Biochemist: What are the two sequences?

The target, a C-type lectin domain-containing protein from oysters (Ostreidae), is: MSLLRTFNDSRTFCSSLSPPAYVIEVQSQAENDWLLELTATLCEAPNKYWLNGYDTDNSGTFTWINGQNQTTYTNWHTGQPDDFYGIGSEKCIVSSTGFEGVWVDIQCTESRPVVCERNV

The starting antibody Fv is: VH: QVQLQQSGPRLVRPSQTLSLTCAISGDSISKRLSAWNWIRQSPSRGLEWLGYTRVGVLQYNDYAVSVKSRITVNPDTSRNQFTLQLNSVTPEDTALYYCARDEDFSYFAYWGQGTLVTVSS VL: QSALTQPASVSGSPGQSITISCTGTSSDVGYYGAVSWYQQHPDKAPKVLLYYVDKRSSGVSSRFSGSKSGNTASLTISGLQAEDQADYHCSSLTDDDKTVFGGGTKLTVL

In silico complex, binder last:
């Protein structure tokens, strides 16, 4: 059974681990494939997993919260990010594992599963 | 040019399994960012999405809640085709069945020719 | 019963504009903005007209346009022509990545 959390609760969860971690940041195709492979072993249907970034102003502009080096890698679902009712000033990002890990911006208050990672 | 060619029986008895095949030409079933879908149409329900298979990075299947206990969609990469199996059919499963490839998981640009399947004794 | 609501029929005269609505919820039309529209003539498979609300498929006339407000998407056909007489279907991705269709609208050109 996966634990579903809002984005902010997911950040808190990852940072509370020993040693501390952070919400996954997908900065390459290899990391995307790793996420797909990892989540395929879980006992649940394909889902949307939180990524560690914000989509400010619904413009598709974002930065990774933890990463120091921003890459040019993106995996946006065609037509994303877009203005789904424009409620709120910021949206959060998920990876849709059923759709090869394409990214969608959604409300940060939705409850979604998370994968935590650490710098190595 | 991508083409989808359907085949399979047009008459199925109640309680049996409806089986249809969709052969793909002009592209690979392993094409990234697309899924291979079955959609049916009847006068009473209109168009109804049934489910898909996707072979890309990892194989995933997903099905409409209304049929998920009875449906299987299987890819056959060696023959570049995919199949629909719908178990325990009733006359309410009588419909025109289409296979379709979506683009970017969002819209259906390529459709098979359709197969009218009648479920009756 | 379809997940998306469309009028059962609409009609118009040649040269007029008509609009077909497609109403869903925040869990489908209002979630991704992944709304598509299909034209279906008798005995033919559906043909995609629009995707992502307002993007026209290749070869589709600019007389066909789309919009979305809240949980309602709309297809507008301007300069109505006899060959536009057909069934029109809307479709949307849901928030759990399934596809739902509207009930369909029969357009009659008078």
């Amino acid at each position: 059974m996966s634990l579903l959390r809002t984005f902010n609760d997911s950040r808190t969860f990852c940072s509370s681990l020993s040693p501390p971690a952070y919400v996954i940041e997908v900065q390459s195709q290899a990391e995307n494939d790793w996420l797909l492979e990892l989540t395929a072993t879980l006992c649940e249907a394909p889902n949307k997993y939180w990524l560690n970034g914000y989509d400010t102003d619904n413009s598709g502009t974002f930065t990774w919260i933890n990463g120091q080096n921003q890459t040019t890698y993106t995996n946006w679902h065609t037509g994303q990010p877009d203005d789904f009712y424009g409620i709120g000033s910021e949206k959060c990002i998920v990876s849709s594992t059923g759709f090869e890990g394409v990214w969608v911006d959604i409300q940060c208050t939705e409850s979604r599963p998370v994968v935590c990672e650490r710098n190595v | 040019q991508v083409q989808l060619q359907q085949s399979g029986p047009r008459l199925v008895r109640p309680s049996q399994t409806l089986s249809l095949t969709c052969a793909i030409s002009g592209d690979s079933i392993s094409k990234r960012l697309s899924a291979w879908n079955w959609i049916r149409q009847s006068p009473s329900r209109g168009l109804e999405w049934l489910g898909y298979t996707r072979v890309g990075v990892l194989q995933y299947n997903d099905y409409a809640v209304s049929v998920k206990s009875r449906i299987t969609v299987n890819p056959d990469t060696s023959r570049n085709q995919f199949t629909l199996q719908l178990n325990s059919v009733t006359p309410e499963d009588t419909a025109l069945y289409y296979c379709a490839r979506d683009e970017d998981f969002s819209y259906f640009a390529y459709w098979g020719q359709g197969t009218l399947v009648t479920v009756s004794s | 019963q379809s997940a998306l609501t469309q009028p059962a029929s609409v009609s118009g005269s040649p040269g007029q504009s008509i609009t077909i609505s497609c109403t869903g919820t925040s869990s489908d039309v209002g979630y991704y903005g992944a709304v598509s529209w299909y034209q279906q003539h008798p005995d033919k498979a559906p043909k995609v007209l629009l995707y992502y609300v307002d993007k026209r498929s290749s070869g589709v006339s600019s007389r066909f346009s789309g919009s979305k407000s809240g949980n309602t998407a709309s297809l507008t056909i301007s300069g109505l022509q006899a060959e536009d007489q057909a069934d029109y279907h809307c479709s949307s991705l849901t928030d759990d990545d399934k596809t739902v269709f509207g009930g369909g609208t029969k357009l009659t050109v008078l």

Where do they meet?

Structural biologist: The site spans a helix from Asp33 to Ala40, strand residues including Lys48, Ser96, Val104 and Ile106, and loops carrying Pro46, His77 and Thr97 through Glu100. Those are target residues; antibody residues are marked HC for heavy chain or LC for light chain, numbered sequentially along each. The structures and the effect of every change are computed, with nothing measured.

Biochemist: What does HC S34V do in CDR-H1?

Structural biologist: It comes out level with the starting design, so serine stays. Neither side chain makes a consistent contact with the target, which probably explains the indifference.

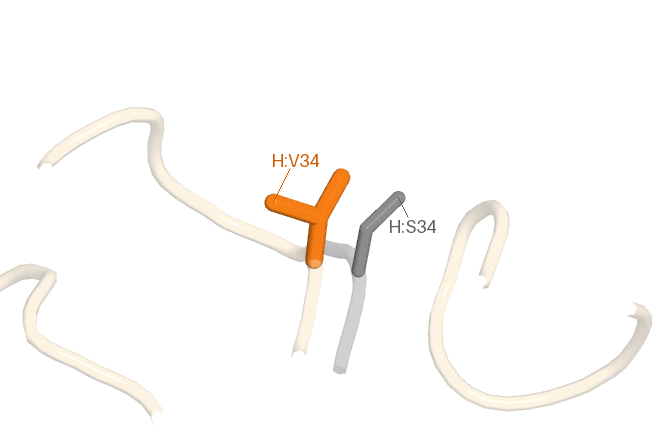
HC S34V, with the old side chain gray and the new one orange; target residues, blue in close-ups, are too distant to appear here. The close-ups each come from a single predicted structure, whose polar contacts are dashed; a bond that most other predictions lack is treated as absent in the text.

Biochemist: And LC Y31L, in CDR-L1?

Structural biologist: That mutant comes out ahead in the prediction and becomes the current lead. The tyrosine lies against Ile106 and Glu110, hydrogen bonding to the latter, whereas leucine rests on Lys48 and Val104. Next door, LC Tyr32 switches its hydrogen bond from Lys48 to Ser96 and gains contact with His77 and Phe99, while HC Tyr60 leaves Thr97. The benefit may lie in how the neighboring ring settles.

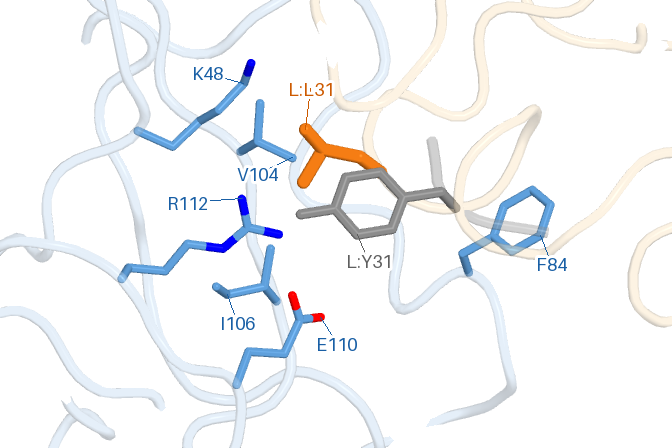
LC Y31L with target Lys48, Val104, Ile106 and Glu110.

Biochemist: How does LC D97V fare in CDR-L3?

Structural biologist: The calculation strongly disfavors it. In the current lead, the aspartate forms a salt bridge with Lys48 and touches Phe99. The mutant cannot be placed reliably, but leaving that lysine without its charge partner is a plausible cause.

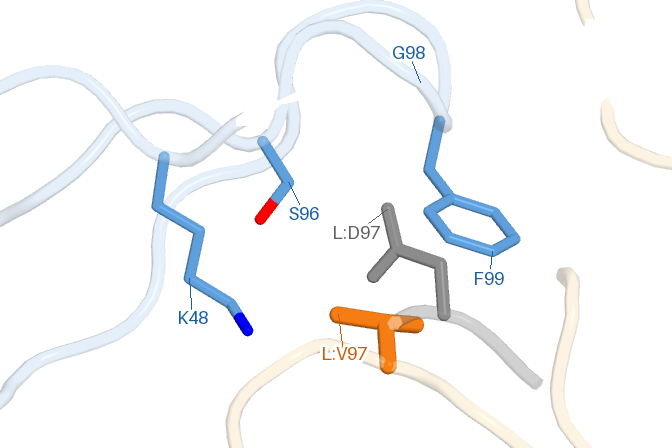
LC D97V with target Lys48, Ser96 and Phe99.

Biochemist: What about HC L33M, in CDR-H1?

Structural biologist: It ties with the current lead, and leucine stays. Both residues touch Glu100 and hydrogen bond to it through their backbone, an interaction that needs no particular side chain.

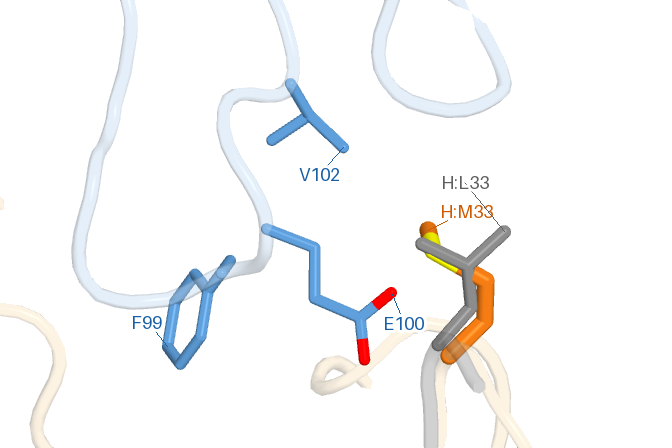
HC L33M near target Phe99, Glu100 and Val102.

Biochemist: And HC Y60R, in CDR-H2?

Structural biologist: Neither favored nor disfavored, so it is not kept. Tyrosine sits against Pro46; arginine preserves that contact and also reaches Gly98. Its long aliphatic stem may stand in for the ring.

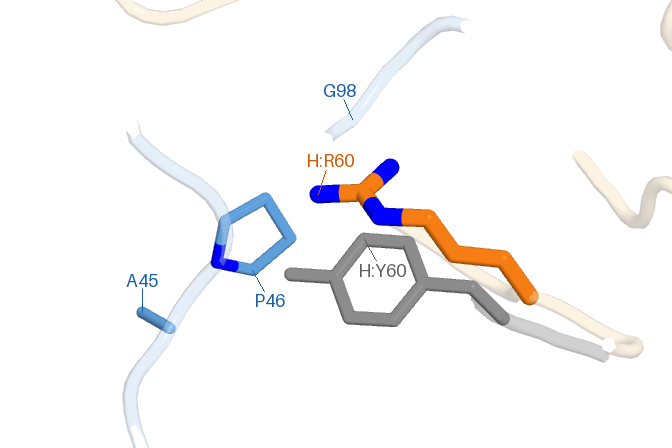
HC Y60R beside target Ala45, Pro46 and Gly98.

Biochemist: What happens with LC L31F?

Structural biologist: The prediction is about even, and leucine remains. Phenylalanine keeps Lys48 and Val104 and adds Val94 and Ile106, but LC Asp95 loses a salt bridge to Arg112. Since this hydrophobic patch accepts a ring, tyrosine's drawback may be its hydroxyl more than its size.

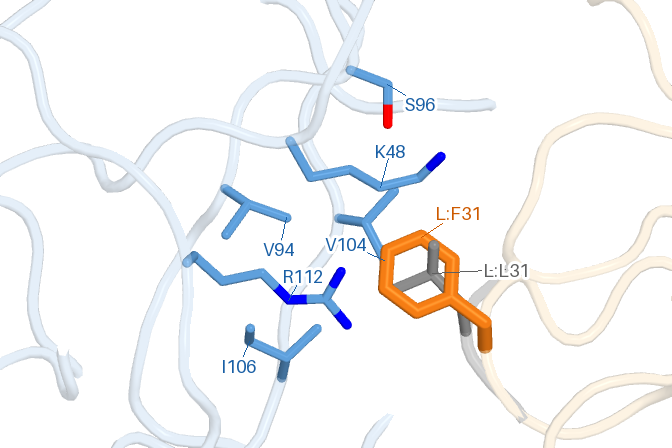
LC L31F with target Lys48, Val94, Val104 and Ile106.

Biochemist: How about HC L58V, in CDR-H2?

Structural biologist: It draws level, leaving the current lead unchanged. Leucine leans on Leu36 and Glu37 in the helix, and valine on Glu37 and Ala40, while HC Val57 picks up Asp33 and Glu37. The packing shifts without an evident net gain.

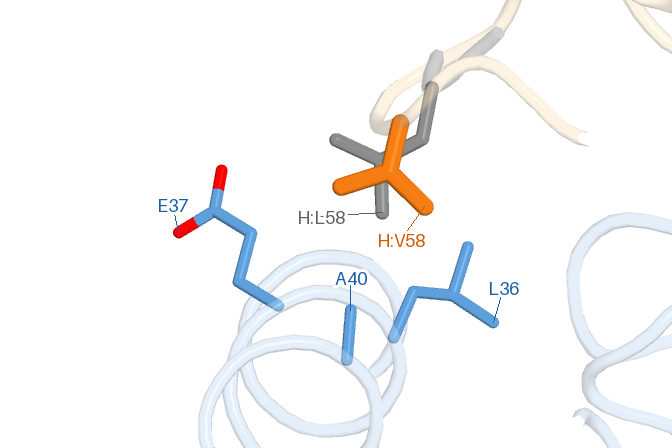
HC L58V against target Leu36, Glu37 and Ala40.

Biochemist: What does LC Y32L do in CDR-L1?

Structural biologist: It comes out behind in the prediction. The tyrosine nestles among His77, Phe99 and Val104, hydrogen bonding to Ser96 and, through its backbone, to Gln80. The mutant's placement is uncertain, but leucine has neither the flat ring nor the hydroxyl, and either could matter.

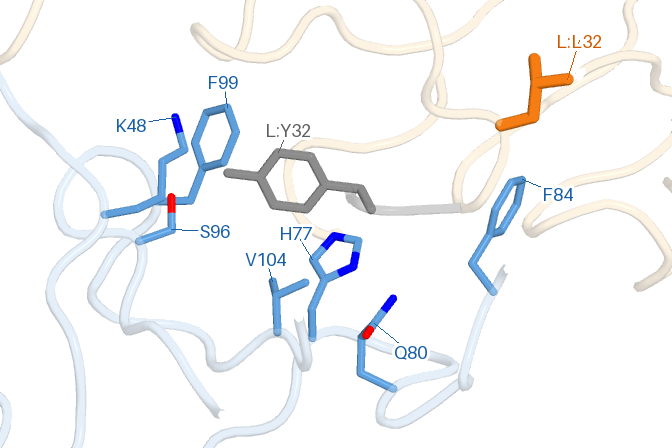
LC Y32L laid onto the earlier design's pose, with target His77, Gln80, Ser96, Phe99 and Val104.

Biochemist: And LC D95P, in CDR-L3?

Structural biologist: This one falls far behind in the prediction. The aspartate, though near the like-charged Glu110, pairs with Arg112, and its backbone hydrogen bonds to Lys48. Proline removes the charge and the amide hydrogen and constrains the loop. With no dependable model of the mutant complex, those possible causes cannot be separated.

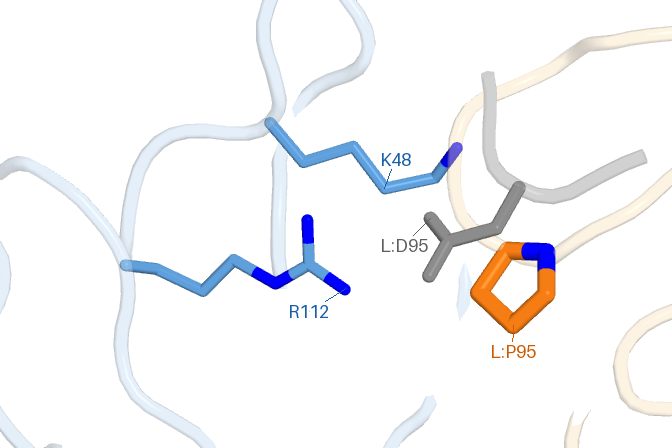
LC D95P with target Lys48 and Arg112.

Biochemist: Where does HC R54N, in CDR-H2, land?

Structural biologist: It is favored by the calculation and joins LC Y31L in the current lead. Arginine has a salt bridge to Glu100 in the starting design, but by this stage only hydrogen bonds to the Gly98 backbone. Asparagine touches Glu100 and hydrogen bonds to it. HC Tyr52 now bonds to the Gly98 backbone, and HC Tyr60 bonds to the Leu36 backbone and regains Thr97. A shorter polar residue seems to let the loop fit more closely.

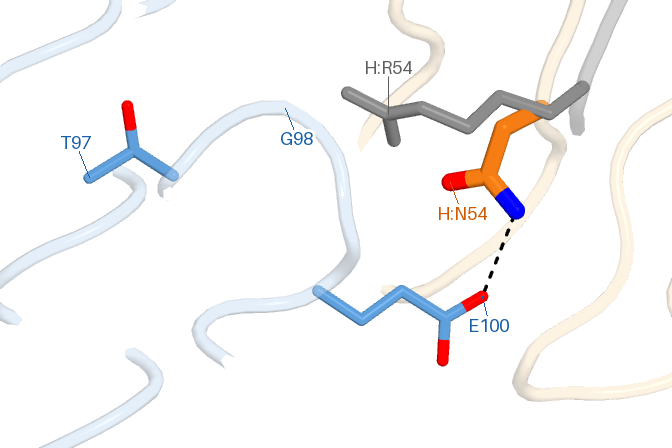
HC R54N with target Thr97, Gly98 and Glu100.

Biochemist: What about HC G56D, in the same loop?

Structural biologist: The prediction puts it behind the current lead. Glycine only grazes Glu100, whereas aspartate presses against it and also lies near Asp33. Repulsion among the carboxylates is the likely cost.

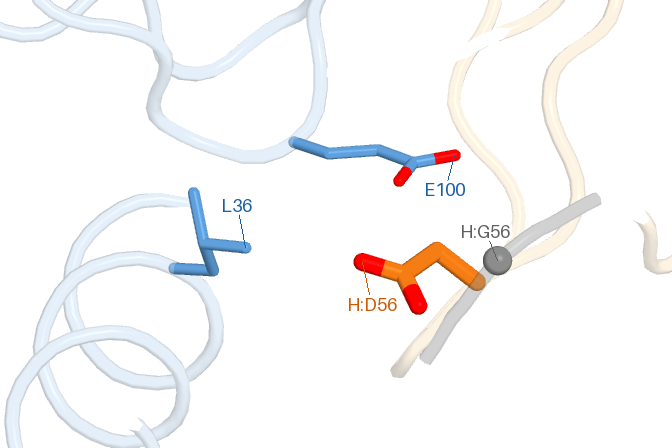
HC G56D near target Leu36 and Glu100.

Biochemist: How does HC R32Y do in CDR-H1?

Structural biologist: It is disfavored by the calculation. Both residues lie against Glu100, but only arginine forms a salt bridge, which suggests that packing alone does not replace the charge.

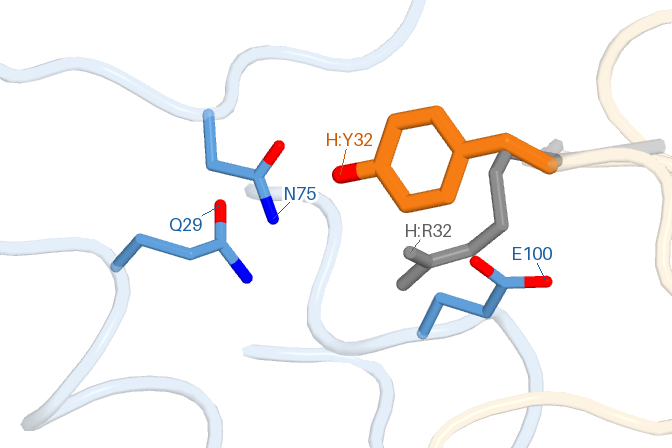
HC R32Y with target Gln29, Asn75 and Glu100.

Biochemist: And HC F105L, in CDR-H3?

Structural biologist: That mutant comes out far behind in the prediction. Phenylalanine covers Phe99 and Glu100, while leucine reaches only Phe99. HC Asp104 loses its hydrogen bond to Thr78, and HC Tyr60 loses both its Pro46 contact and its bond to the Leu36 backbone, although LC Tyr32 regains a bond to Lys48. The ring may brace the wider interface.

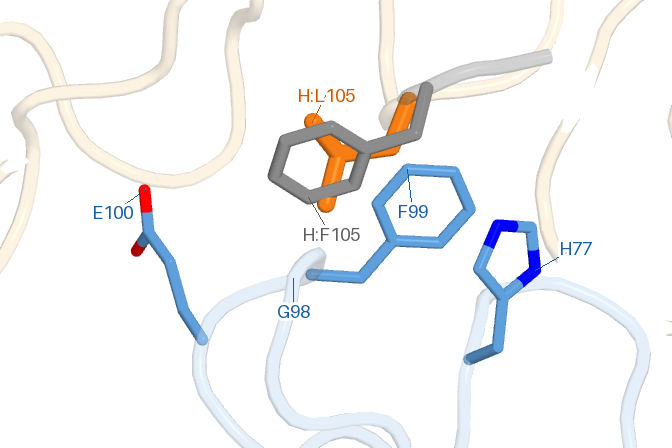
HC F105L with target His77, Phe99 and Glu100.

Biochemist: What does HC L58V do on the current lead?

Structural biologist: Here the calculation favors it, and it is carried forward. Leucine now touches only Glu37, whereas valine meets Leu36, Glu37 and Ala40. HC Tyr60 settles against Ala40 and adds hydrogen bonds to its backbone and to Thr39, while LC Leu31 leaves Lys48. Only HC R54N distinguishes this background from the one where valine ties, so the smaller side chain apparently helps once asparagine has altered the loop's fit.

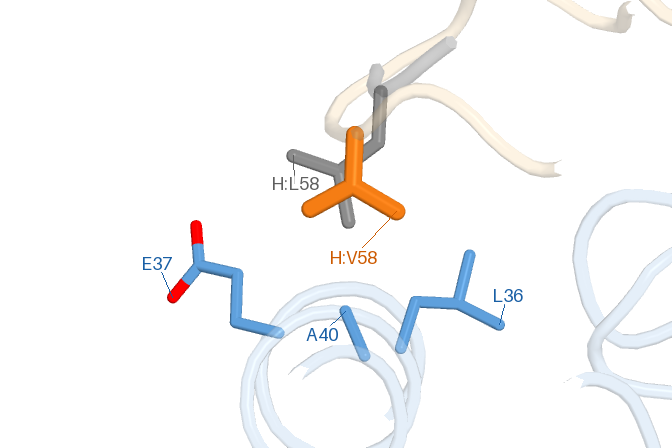
HC L58V beside target Leu36, Glu37 and Ala40.

Biochemist: And HC Y60R in this background?

Structural biologist: Again the prediction is level, and tyrosine stays. It now touches Leu36, Ala40, Ala45, Pro46, Thr97 and Gly98, with hydrogen bonds along the helix. Arginine retains only the Thr39 bond and contact with Ala40 and Pro46. The contacts do not explain why that costs so little.

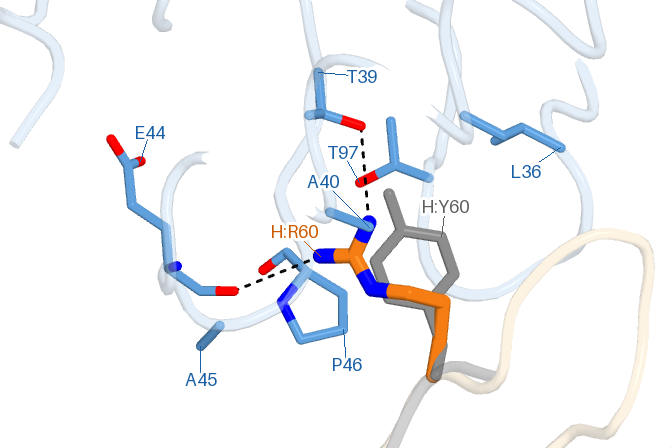
HC Y60R with target Leu36, Thr39, Ala40 and Pro46.

Biochemist: What about HC Y52D, in CDR-H2?

Structural biologist: It comes out neither ahead nor behind and is not adopted. Tyrosine touches Phe99 and bonds to the Gly98 backbone; aspartate has no lasting contact. HC Asn54 moves from Glu100 to that backbone, perhaps compensating, and HC Val58 loses Glu37.

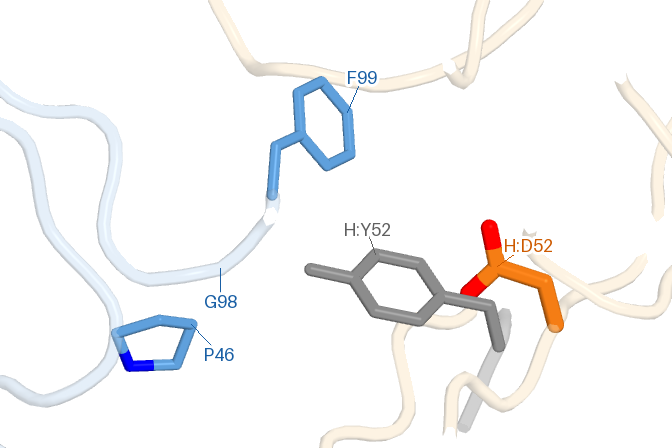
HC Y52D with target Pro46, Gly98 and Phe99.

Biochemist: Which design ranks highest overall?

Structural biologist: The one carrying LC Y31L + HC R54N + HC L58V. It comes out far ahead of the start in the prediction, with moderate confidence in the modelled interface.

Its sequence is: VH: QVQLQQSGPRLVRPSQTLSLTCAISGDSISKRLSAWNWIRQSPSRGLEWLGYTNVGVVQYNDYAVSVKSRITVNPDTSRNQFTLQLNSVTPEDTALYYCARDEDFSYFAYWGQGTLVTVSS VL: QSALTQPASVSGSPGQSITISCTGTSSDVGLYGAVSWYQQHPDKAPKVLLYYVDKRSSGVSSRFSGSKSGNTASLTISGLQAEDQADYHCSSLTDDDKTVFGGGTKLTVL

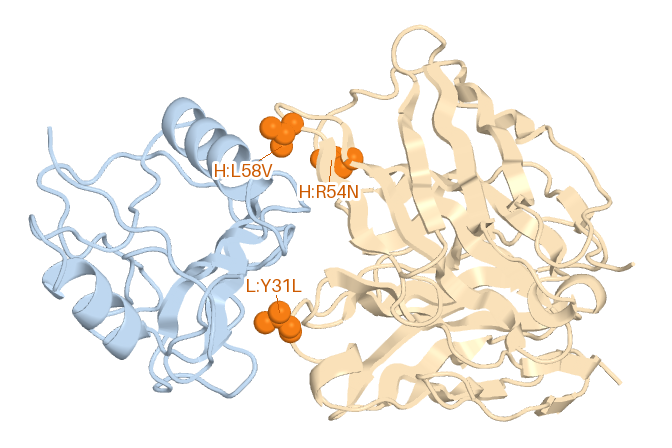
The whole final complex, with the target pale blue, the binder pale orange and side chains that differ from the start as orange spheres.

Biochemist: So what does this target want from a binder?

Structural biologist: The predictions favor aromatic rings around Phe99, from HC Phe105 and LC Tyr32, flanked by complementary charges: LC Asp97 for Lys48 and HC Arg32 for Glu100. They also favor keeping LC Asp95, whose backbone meets Lys48. Around that core, they prefer leucine or phenylalanine at LC 31 near Val104, a short polar asparagine at HC 54 and, alongside it, a compact valine at HC 58 against the helix.

HC 33, 34, 52 and 60 tolerate the replacements tried, so a wealth of contacts need not make a residue essential. The changes to avoid, by the calculation, are trimming the core rings to leucine, removing either flanking charge, placing proline at LC 95, and putting an acid at HC 56 near Asp33 and Glu100.